Target, a bacterial IPExxxVDY family protein: MFFNRIKTKSSQRFLTTVLNSRNKEFNSDKIQSVGIIFDYNNFQDYDFFKLMFTDLGLNINRLRFIAMIDSEKDQPNSWDAFYSKENFDWLGHCKNVEVNEFVNFPFDLLLSYYKPNSYELNIVTAMSKANFKVGLSAEDKRLHDLILEIEPKDTSTFKTELIKYLKTLNKI

Starting binder, a nanobody: EVQLVESGGGLVQAGGSLGLSCSASGLTFSRNRFGWYRQAPGKQREFVARITAEGRTNYADTVKGRFTISRDNAKNTVYLQMNSLKPEDTAVYYCSSKSIFSPQYWGQGTLVTVSS

Predicted structure:
């Protein structure tokens, strides 16, 4: 209990430090690369996003996913990238190589396609060098540039609203 | 060009042991996950073992306790130590790799035959 309180304070300090250090860069007015973060137990429909962005003209090779799972023992038998709470140290730093590669890639668009206020989901959003960040939760508004408060299962509404805003912002 | 080259396959008697190697080139070894898969004649390719870039391992239930996957980043090599071999382990064994920004790569395979 005492150690959990110290760990929680350290991880929240790290999150705040990362958010305060964000260098927002514009590489292009149009979206040409997309990163997507899932909470795997709550959403697993990779094909919806592959189809949506392909229909918008995105090269499928410019779309990347990373998903949080509950434990390393629950790792799905697919070659998609996964991480878990076990990949974080006492200071809240992630030791997962694929997370590090994902967050250091300067995506034009990041979709934080999750609702839970989880440190492990939020810190990956915060560390991402993506130019434009879209999320589903307003619980920490520092995380995103645009918030669409839509349930993950409602992919139809999400698609409609996302496309509307991206067109309005001249990003597609 | 990415290449995965398996070696160490052969004929072994049931109860014996065999070590497989997979030499990787044309990729950043330390950023890749690696796995072993196997395919017996007339059957679908099946998962055997996987090792993450950080060295964490996962095994199929049919091989747990008998097989050990390992990696040596200095030699760009992945290993599969197979102990207590059974005739049912007879298959072509394939090395595979992937990272978050790469396609999945496959080796050409090495044949393991376990005789009674």
């Amino acid at each position: 209990m005492f150690f959990n309180r110290i760990k929680t304070k350290s991880s929240q300090r790290f999150l705040t430090t990362v958010l305060n250090s964000r260098n927002k860069e514009f590489n292009s007015d149009k979206i040409q690369s997309v990163g997507i973060i899932f909470d795997y137990n709550n959403f697993q429909d990779y094909d919806f996003f592959k189809l949506m962005f392909t229909d918008l003209g995105l090269n499928i090779n410019r779309l990347r996913f990373i998903a949080m799972i509950d434990s390393e023992k629950d790792q799905p038998n697919s070659w998609d990238a996964f991480y878990s709470k076990e990949n974080f140290d006492w200071l809240g730093h992630c030791k997962n190589v694929e997370v590090n590669e994902f967050v250091n890639f300067p995506f034009d668009l990041l979709l934080s396609y999750y609702k839970p206020n989880s440190y492990e989901l939020n810190i990956v959003t915060a560390m991402s060098k993506a130019n434009f960040k879209v999320g589903l939760s307003a619980e920490d508004k520092r995380l995103h540039d645009l918030i669409l408060e839509i349930e993950p299962k409602d992919t139809s509404t999400f698609k409609t609203e996302l496309i509307k805003y991206l067109k309005t912002l001249n990003k597609i | 060009e990415v290449q995965l080259v398996e070696s160490g396959g052969g004929l072994v008697q049931a109860g014996g042991s065999l070590g497989l190697s997979c030499s990787a080139s044309g990729l950043t070894f330390s950023r890749n996950r690696f796995g072993w898969y196997r395919q017996a004649p007339g059957k679908q390719r099946e998962f055997v073992a996987r090792i993450t870039a950080e060295g964490r391992t996962n095994y199929a239930d049919t091989v747990k306790g008998r097989f050990t996957i390992s990696r040596d980043n200095a030699k760009n090599t992945v290993y599969l130590q197979m102990n207590s071999l059974k005739p049912e382990d007879t298959a072509v064994y394939y090395c595979s790799s992937k990272s978050i920004f790469s396609p999945q790569y496959w080796g050409q395979g090495t044949l393991v035959t376990v005789s009674s």

The site on the target comprised a loop bearing W79, a helical face including V97, E98, E101 and F102, and R64 on a strand. In the starting design, binder R33, Y37, S96, K98 and Q104 surrounded the target's W79, while I100 and F101 of CDR3 lay between the helix and R64. Numbering runs sequentially along each chain and follows no antibody scheme.

All structures and binding effects described here were computed, and none was measured. Each mutant was compared with the parent sequence, meaning the best design up to that point.

## S99Y

Binder S99, in CDR3, only grazed target E98 and E101. The predicted outcome of S99Y was a large loss of affinity. The mutant could not be placed on the target with confidence, so its contacts were unknown. A tyrosine ring may have been too bulky so close to the helix. The parent sequence was kept.

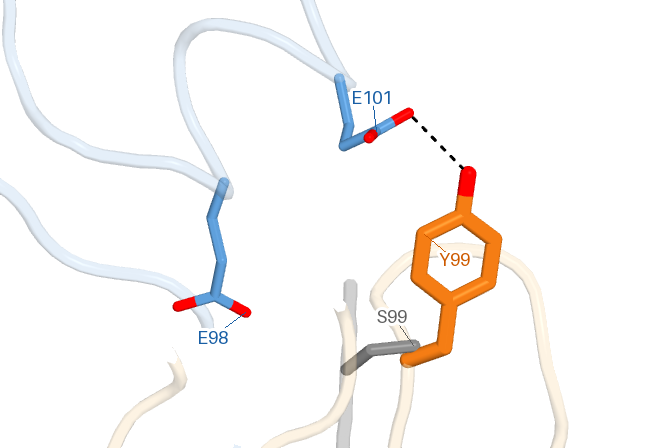
S99Y beside target E98 and E101, with the old side chain in gray, the new one in orange and target residues in blue. These views use one predicted model apiece and draw its polar contacts as dashes; only those that persist from model to model count as bonds in the text.

## R50Y+F101W

Binder R50, in CDR2, brushed the target loop from Q75 to S78. Binder F101 lay against target R64, E101, F102, F105 and F107, with a backbone hydrogen bond to R64. Against the parent sequence, R50Y+F101W was predicted to bind far more weakly. No reliable binding geometry emerged. Either new ring could have fitted poorly, and neither substitution was kept.

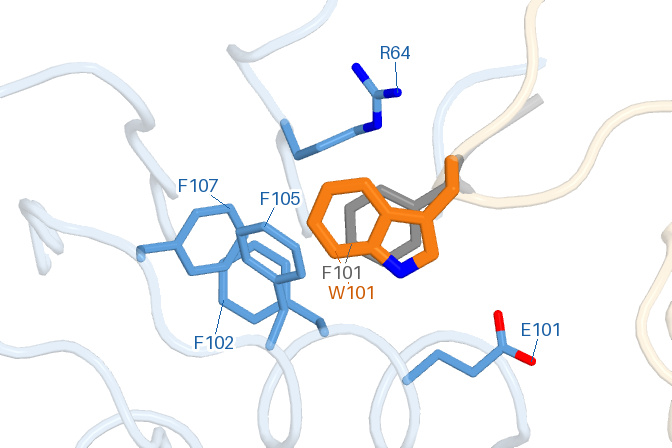
F101W with target R64, E101, F102, F105 and F107.

## S30G+I100L

Binder S30, in CDR1, had no lasting contact with the target. Binder I100 touched target A81, E98, E101 and F102, and its backbone hydrogen-bonded to R64 and E98. When S30G+I100L was introduced, the modelled complex was tighter.

G30 just reached target V97. L100 kept the bond to R64 and rested against R64, E101 and F102, leaving A81 and E98. Binder F101 lost touch with target F102, while binder R50 gained a hydrogen bond to target N77 and contact with S78. Leucine's branching or glycine's flexibility may have let the binder settle differently, but their effects could not be separated. This mutant became the parent sequence.

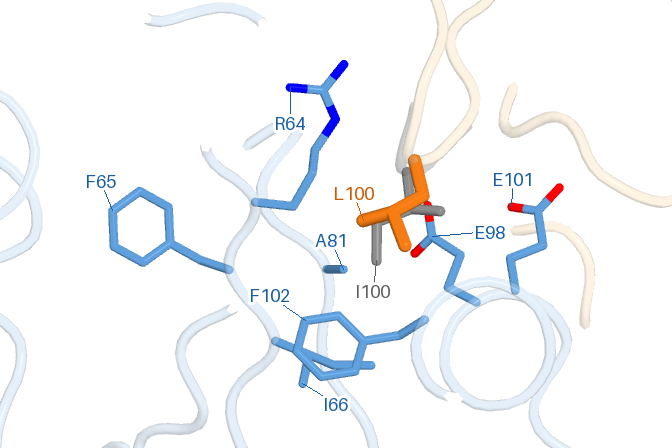
I100L among target R64, A81, E98, E101, F102 and nearby residues.

## Q104L

Binder Q104, in CDR3, leaned on target W79. With Q104L, the binder was expected to hold the target much more strongly. Leucine touched the same tryptophan, so the gain probably came from the nature of the contact: a nonpolar side chain can cover an indole ring without the cost of stripping water from an amide. Q104L was carried forward.

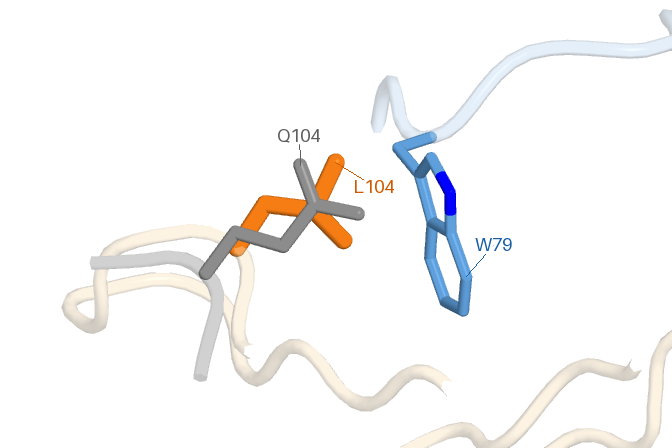
Q104L against target W79.

## N58Y

Binder N58, in CDR2, made only glancing contact with target Q75 and P76. For N58Y, the prediction was essentially no change in affinity. Tyrosine hydrogen-bonded to target E72 and Q75 and lay along Q75, but binder R50 lost its contact with target S78. These changes may have cancelled, and exposed hydrogen bonds often add little because water competes for them. The parent sequence retained N58.

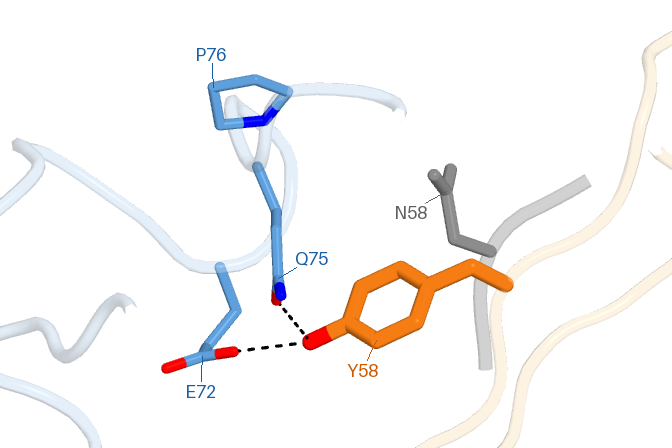
N58Y near target E72, Q75 and P76.

## R33K

Binder R33, in CDR1, touched target W79 and E98, formed a salt bridge with E98 and hydrogen-bonded to the backbone of W79 and D80. Compared with the parent sequence, the R33K mutant bound more tightly in the prediction.

Lysine preserved all those interactions. Elsewhere, binder N58 gained a hydrogen bond to the backbone of target Q75 and contact with N77. Binder E54 lost its packing against target V97, and binder R56 lost its salt bridge with target E72. The smaller charged group may have allowed a better fit against the loop, though the contacts gave no clear explanation. R33K joined the parent sequence.

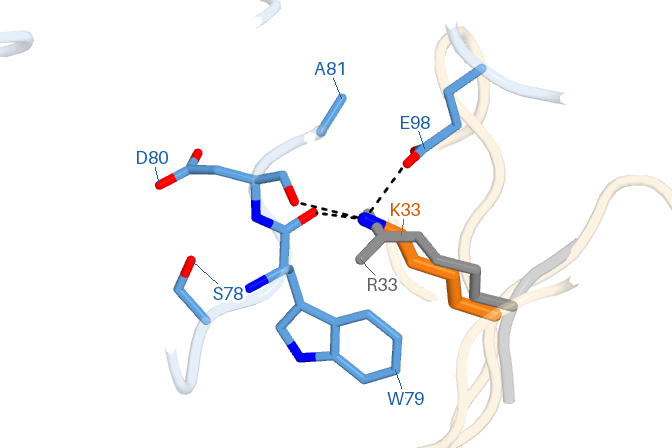
R33K with target S78, W79, D80, A81 and E98.

## L100T

Binder L100 sat against target R64, E101 and F102, its backbone bonded to R64. Once L100T was introduced, the computed complex was weaker. Threonine kept the backbone bond and added a hydrogen bond to target E101, but no longer packed against R64 or F102. Binder N58 also lost contact with target N77. The new polar bond apparently could not replace leucine's hydrophobic reach, and L100 stayed.

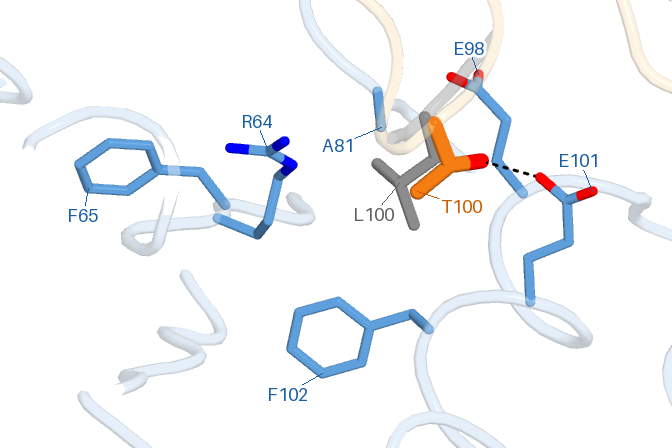
L100T among target R64, F65, A81, E98, E101 and F102.

## A53N

Binder A53, in CDR2, rested on target V97. Carrying A53N, the binder was predicted to bind about as strongly as before. Asparagine also touched V97 but added no hydrogen bond, and the neighboring binder E54 lost contact with target N96. There seemed to be room for an amide but little use for it. The parent sequence was unchanged.

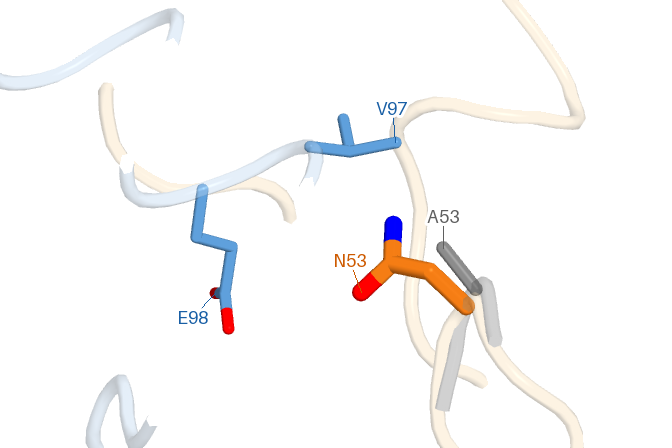
A53N beside target V97 and E98.

## G35L

Binder G35, at the end of CDR1, was at the very edge of contact with target W79. The computed result for G35L was a large drop in affinity.

Leucine did reach W79, but its surroundings rearranged. Binder R50 gave up target N77 and S78 for Q75 and the backbone of P76, and target V97 exchanged packing with binder R31 for binder E54. Glycine probably left room that the tryptophan needed, so filling it displaced the loop. G35 was retained.

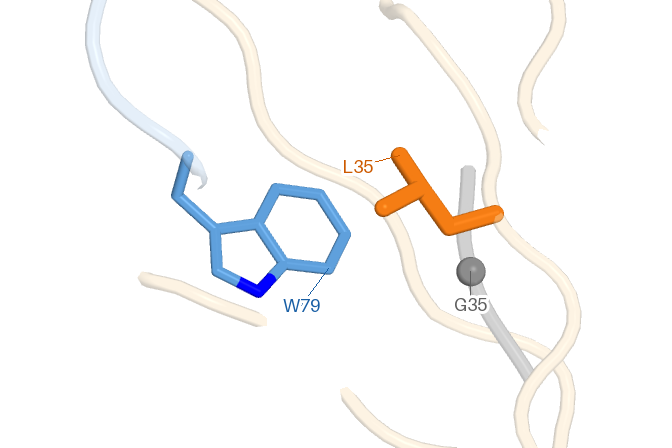
G35L next to target W79.

## R50V

By this stage, binder R50 hydrogen-bonded to target N77 and the backbone of S78, and lay along S78 and W79. Set against the parent sequence, R50V was a far weaker binder in the model.

Valine made no sustained contact, and binder N58 lost target N77. Binder E54 regained its packing with target V97, and binder R56 its salt bridge with target E72. Arginine's length and hydrogen-bond donors likely held the loop in a way that a short nonpolar side chain could not. R50V was discarded.

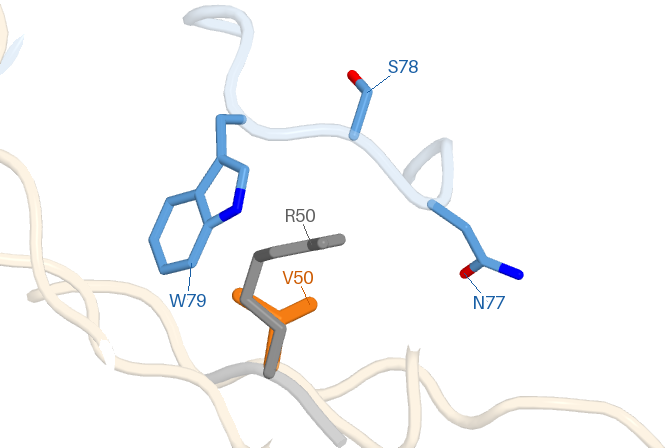
R50V facing target N77, S78 and W79.

## R31W+K98I

Binder R31, in CDR1, touched target V97 and formed a salt bridge with E101, against which it also lay. Binder K98, in CDR3, flanked target W79. With R31W+K98I introduced, the predicted complex was much weaker.

Both new residues kept the same neighbors, but the salt bridge disappeared. Binder S96 lost target W79, while binder E54 gained packing with target V97. Removing positive charge near the acidic helix, or adding awkward bulk, could have been responsible, and the loss could not be assigned to either substitution. Neither was kept.

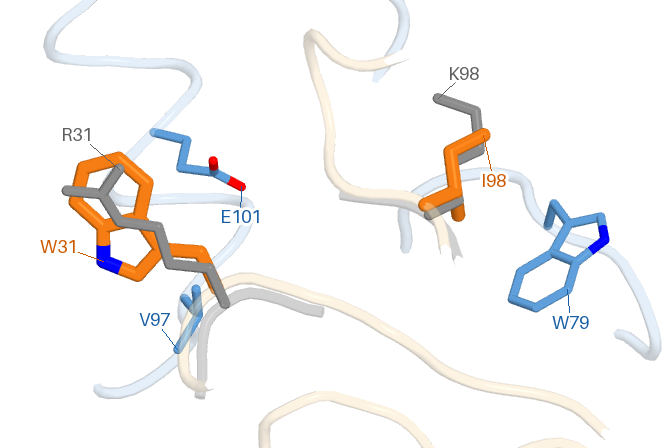
R31W+K98I with target W79, V97 and E101.

## K33R+R50L

Binder K33 linked target E98 to the backbone of W79 and D80, while binder R50 engaged target N77, S78 and W79. After K33R+R50L, the binder was expected to bind far less strongly.

Arginine reproduced the contacts of K33, but L50 touched only W79 and made no hydrogen bonds. Binder N58 lost target Q75 and N77, while binder E54 and R56 recovered the same interactions as in R50V. Both substitutions plausibly contributed, since K33R reversed an earlier gain and leucine, like valine, could not hydrogen-bond to the loop. The parent sequence stood.

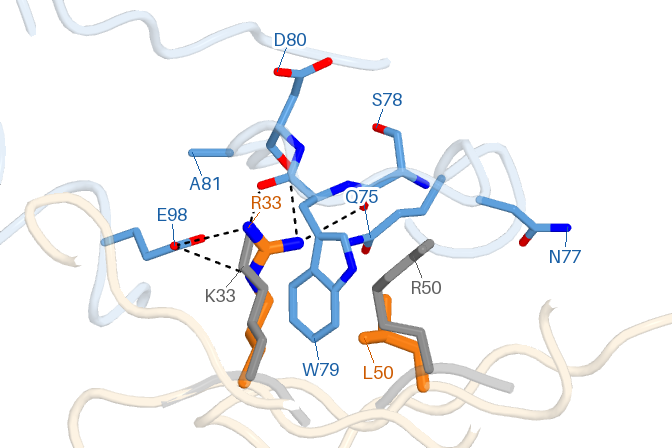
K33R+R50L with target Q75, N77, S78, W79, D80, A81 and E98.

## K98Y

Binder K98 lay alongside target W79. The predicted effect of K98Y was a large loss of affinity. Tyrosine still touched W79 and binder E54 gained packing with target V97, but binder F101 lost its backbone hydrogen bond to target R64. The ring may have shifted CDR3. Lysine's slender chain or positive charge probably suited this position, which would also fit the result for the mutant containing K98I. K98 was retained.

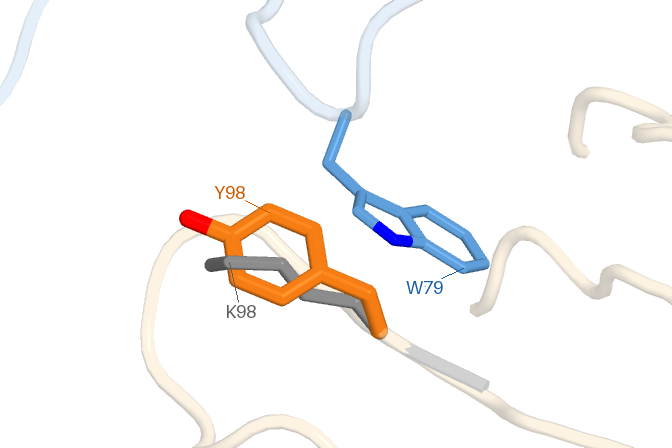
K98Y against target W79.

## R31H

Binder R31 spanned target V97 and E101, pairing with the charge of E101. Relative to the parent sequence, R31H was predicted to bind about equally well. Histidine kept V97 but lost E101 altogether, suggesting that the salt bridge contributed little. This made K98I the likelier cause of the loss in R31W+K98I, although tryptophan's bulk could not be ruled out. The parent sequence kept R31.

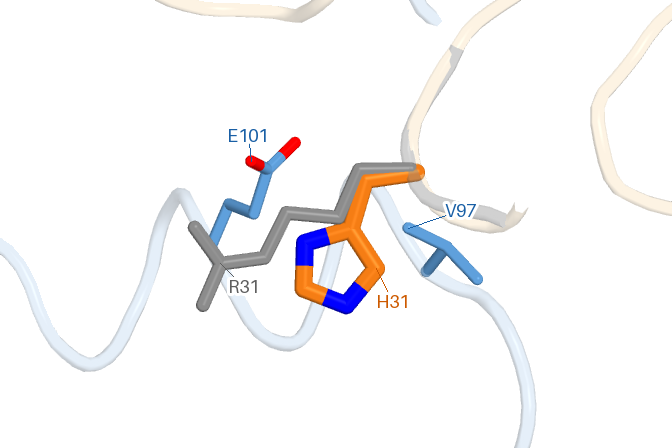
R31H near target V97 and E101.

## K33W+L100N

Binder K33 bonded to target E98 and the backbone of W79 and D80, and binder L100 nestled against target R64, E101 and F102. When K33W+L100N was introduced, the predicted complex was far weaker. No dependable arrangement on the target was found. Tryptophan removed the charge facing E98, and asparagine put a polar group where threonine had already fared worse, so either or both could have been responsible. The mutant was dropped.

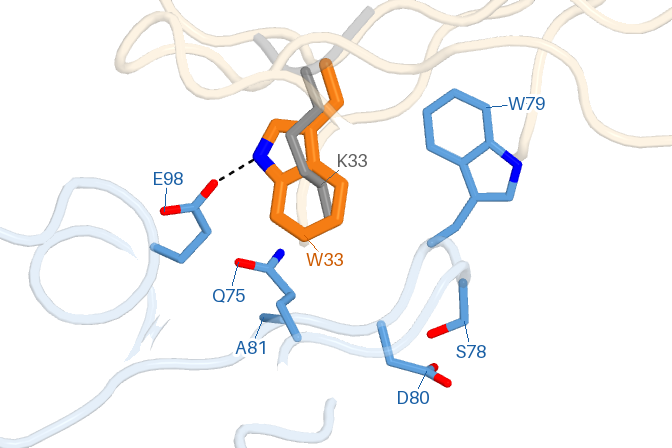
K33W with target Q75, S78, W79, D80, A81 and E98.

## The final design

The best design overall was S30G+R33K+I100L+Q104L. It had a confidently modelled interface and was predicted to bind far more strongly than the starting nanobody.

Final sequence: EVQLVESGGGLVQAGGSLGLSCSASGLTFGRNKFGWYRQAPGKQREFVARITAEGRTNYADTVKGRFTISRDNAKNTVYLQMNSLKPEDTAVYYCSSKSLFSPLYWGQGTLVTVSS

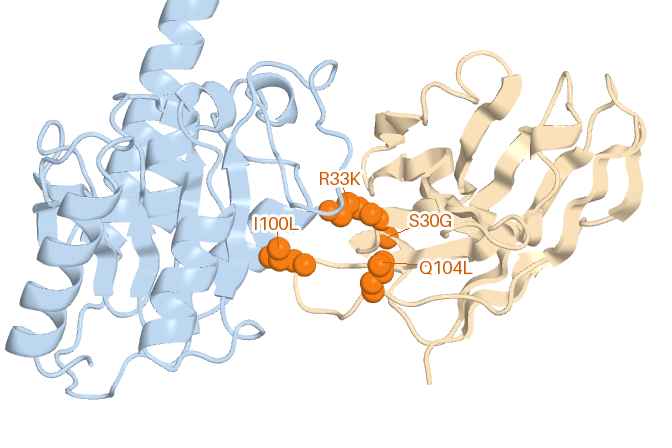
The final complex, with the target in pale blue, the binder in pale orange and side chains that differ from the start as orange spheres.

## What the predictions favored

The interface centered on target W79. Around it, the predictions favored nonpolar leucine at binder position 104, lysine at 98 and the room left by G35. Binder Y37 and S96 also touched the tryptophan but were never varied.

The target's polar groups called for long, positively charged side chains. Lysine was preferred to arginine at binder position 33, between target E98 and the loop backbone, and binder R50 supplied hydrogen bonds to target N77 and S78. Between the helix and R64, the favored designs had hydrophobic L100 and F101 in CDR3, with their backbone bonded to target R64. Leucine outperformed threonine at 100, although its advantage over isoleucine was never separated from S30G.

Binder positions 31, 53 and 58 tolerated histidine, asparagine and tyrosine, respectively, without predicted benefit. The predictions argued against bulk at binder positions 35 and 99, an aromatic ring at 98, nonpolar replacements for R50 and a polar residue at 100.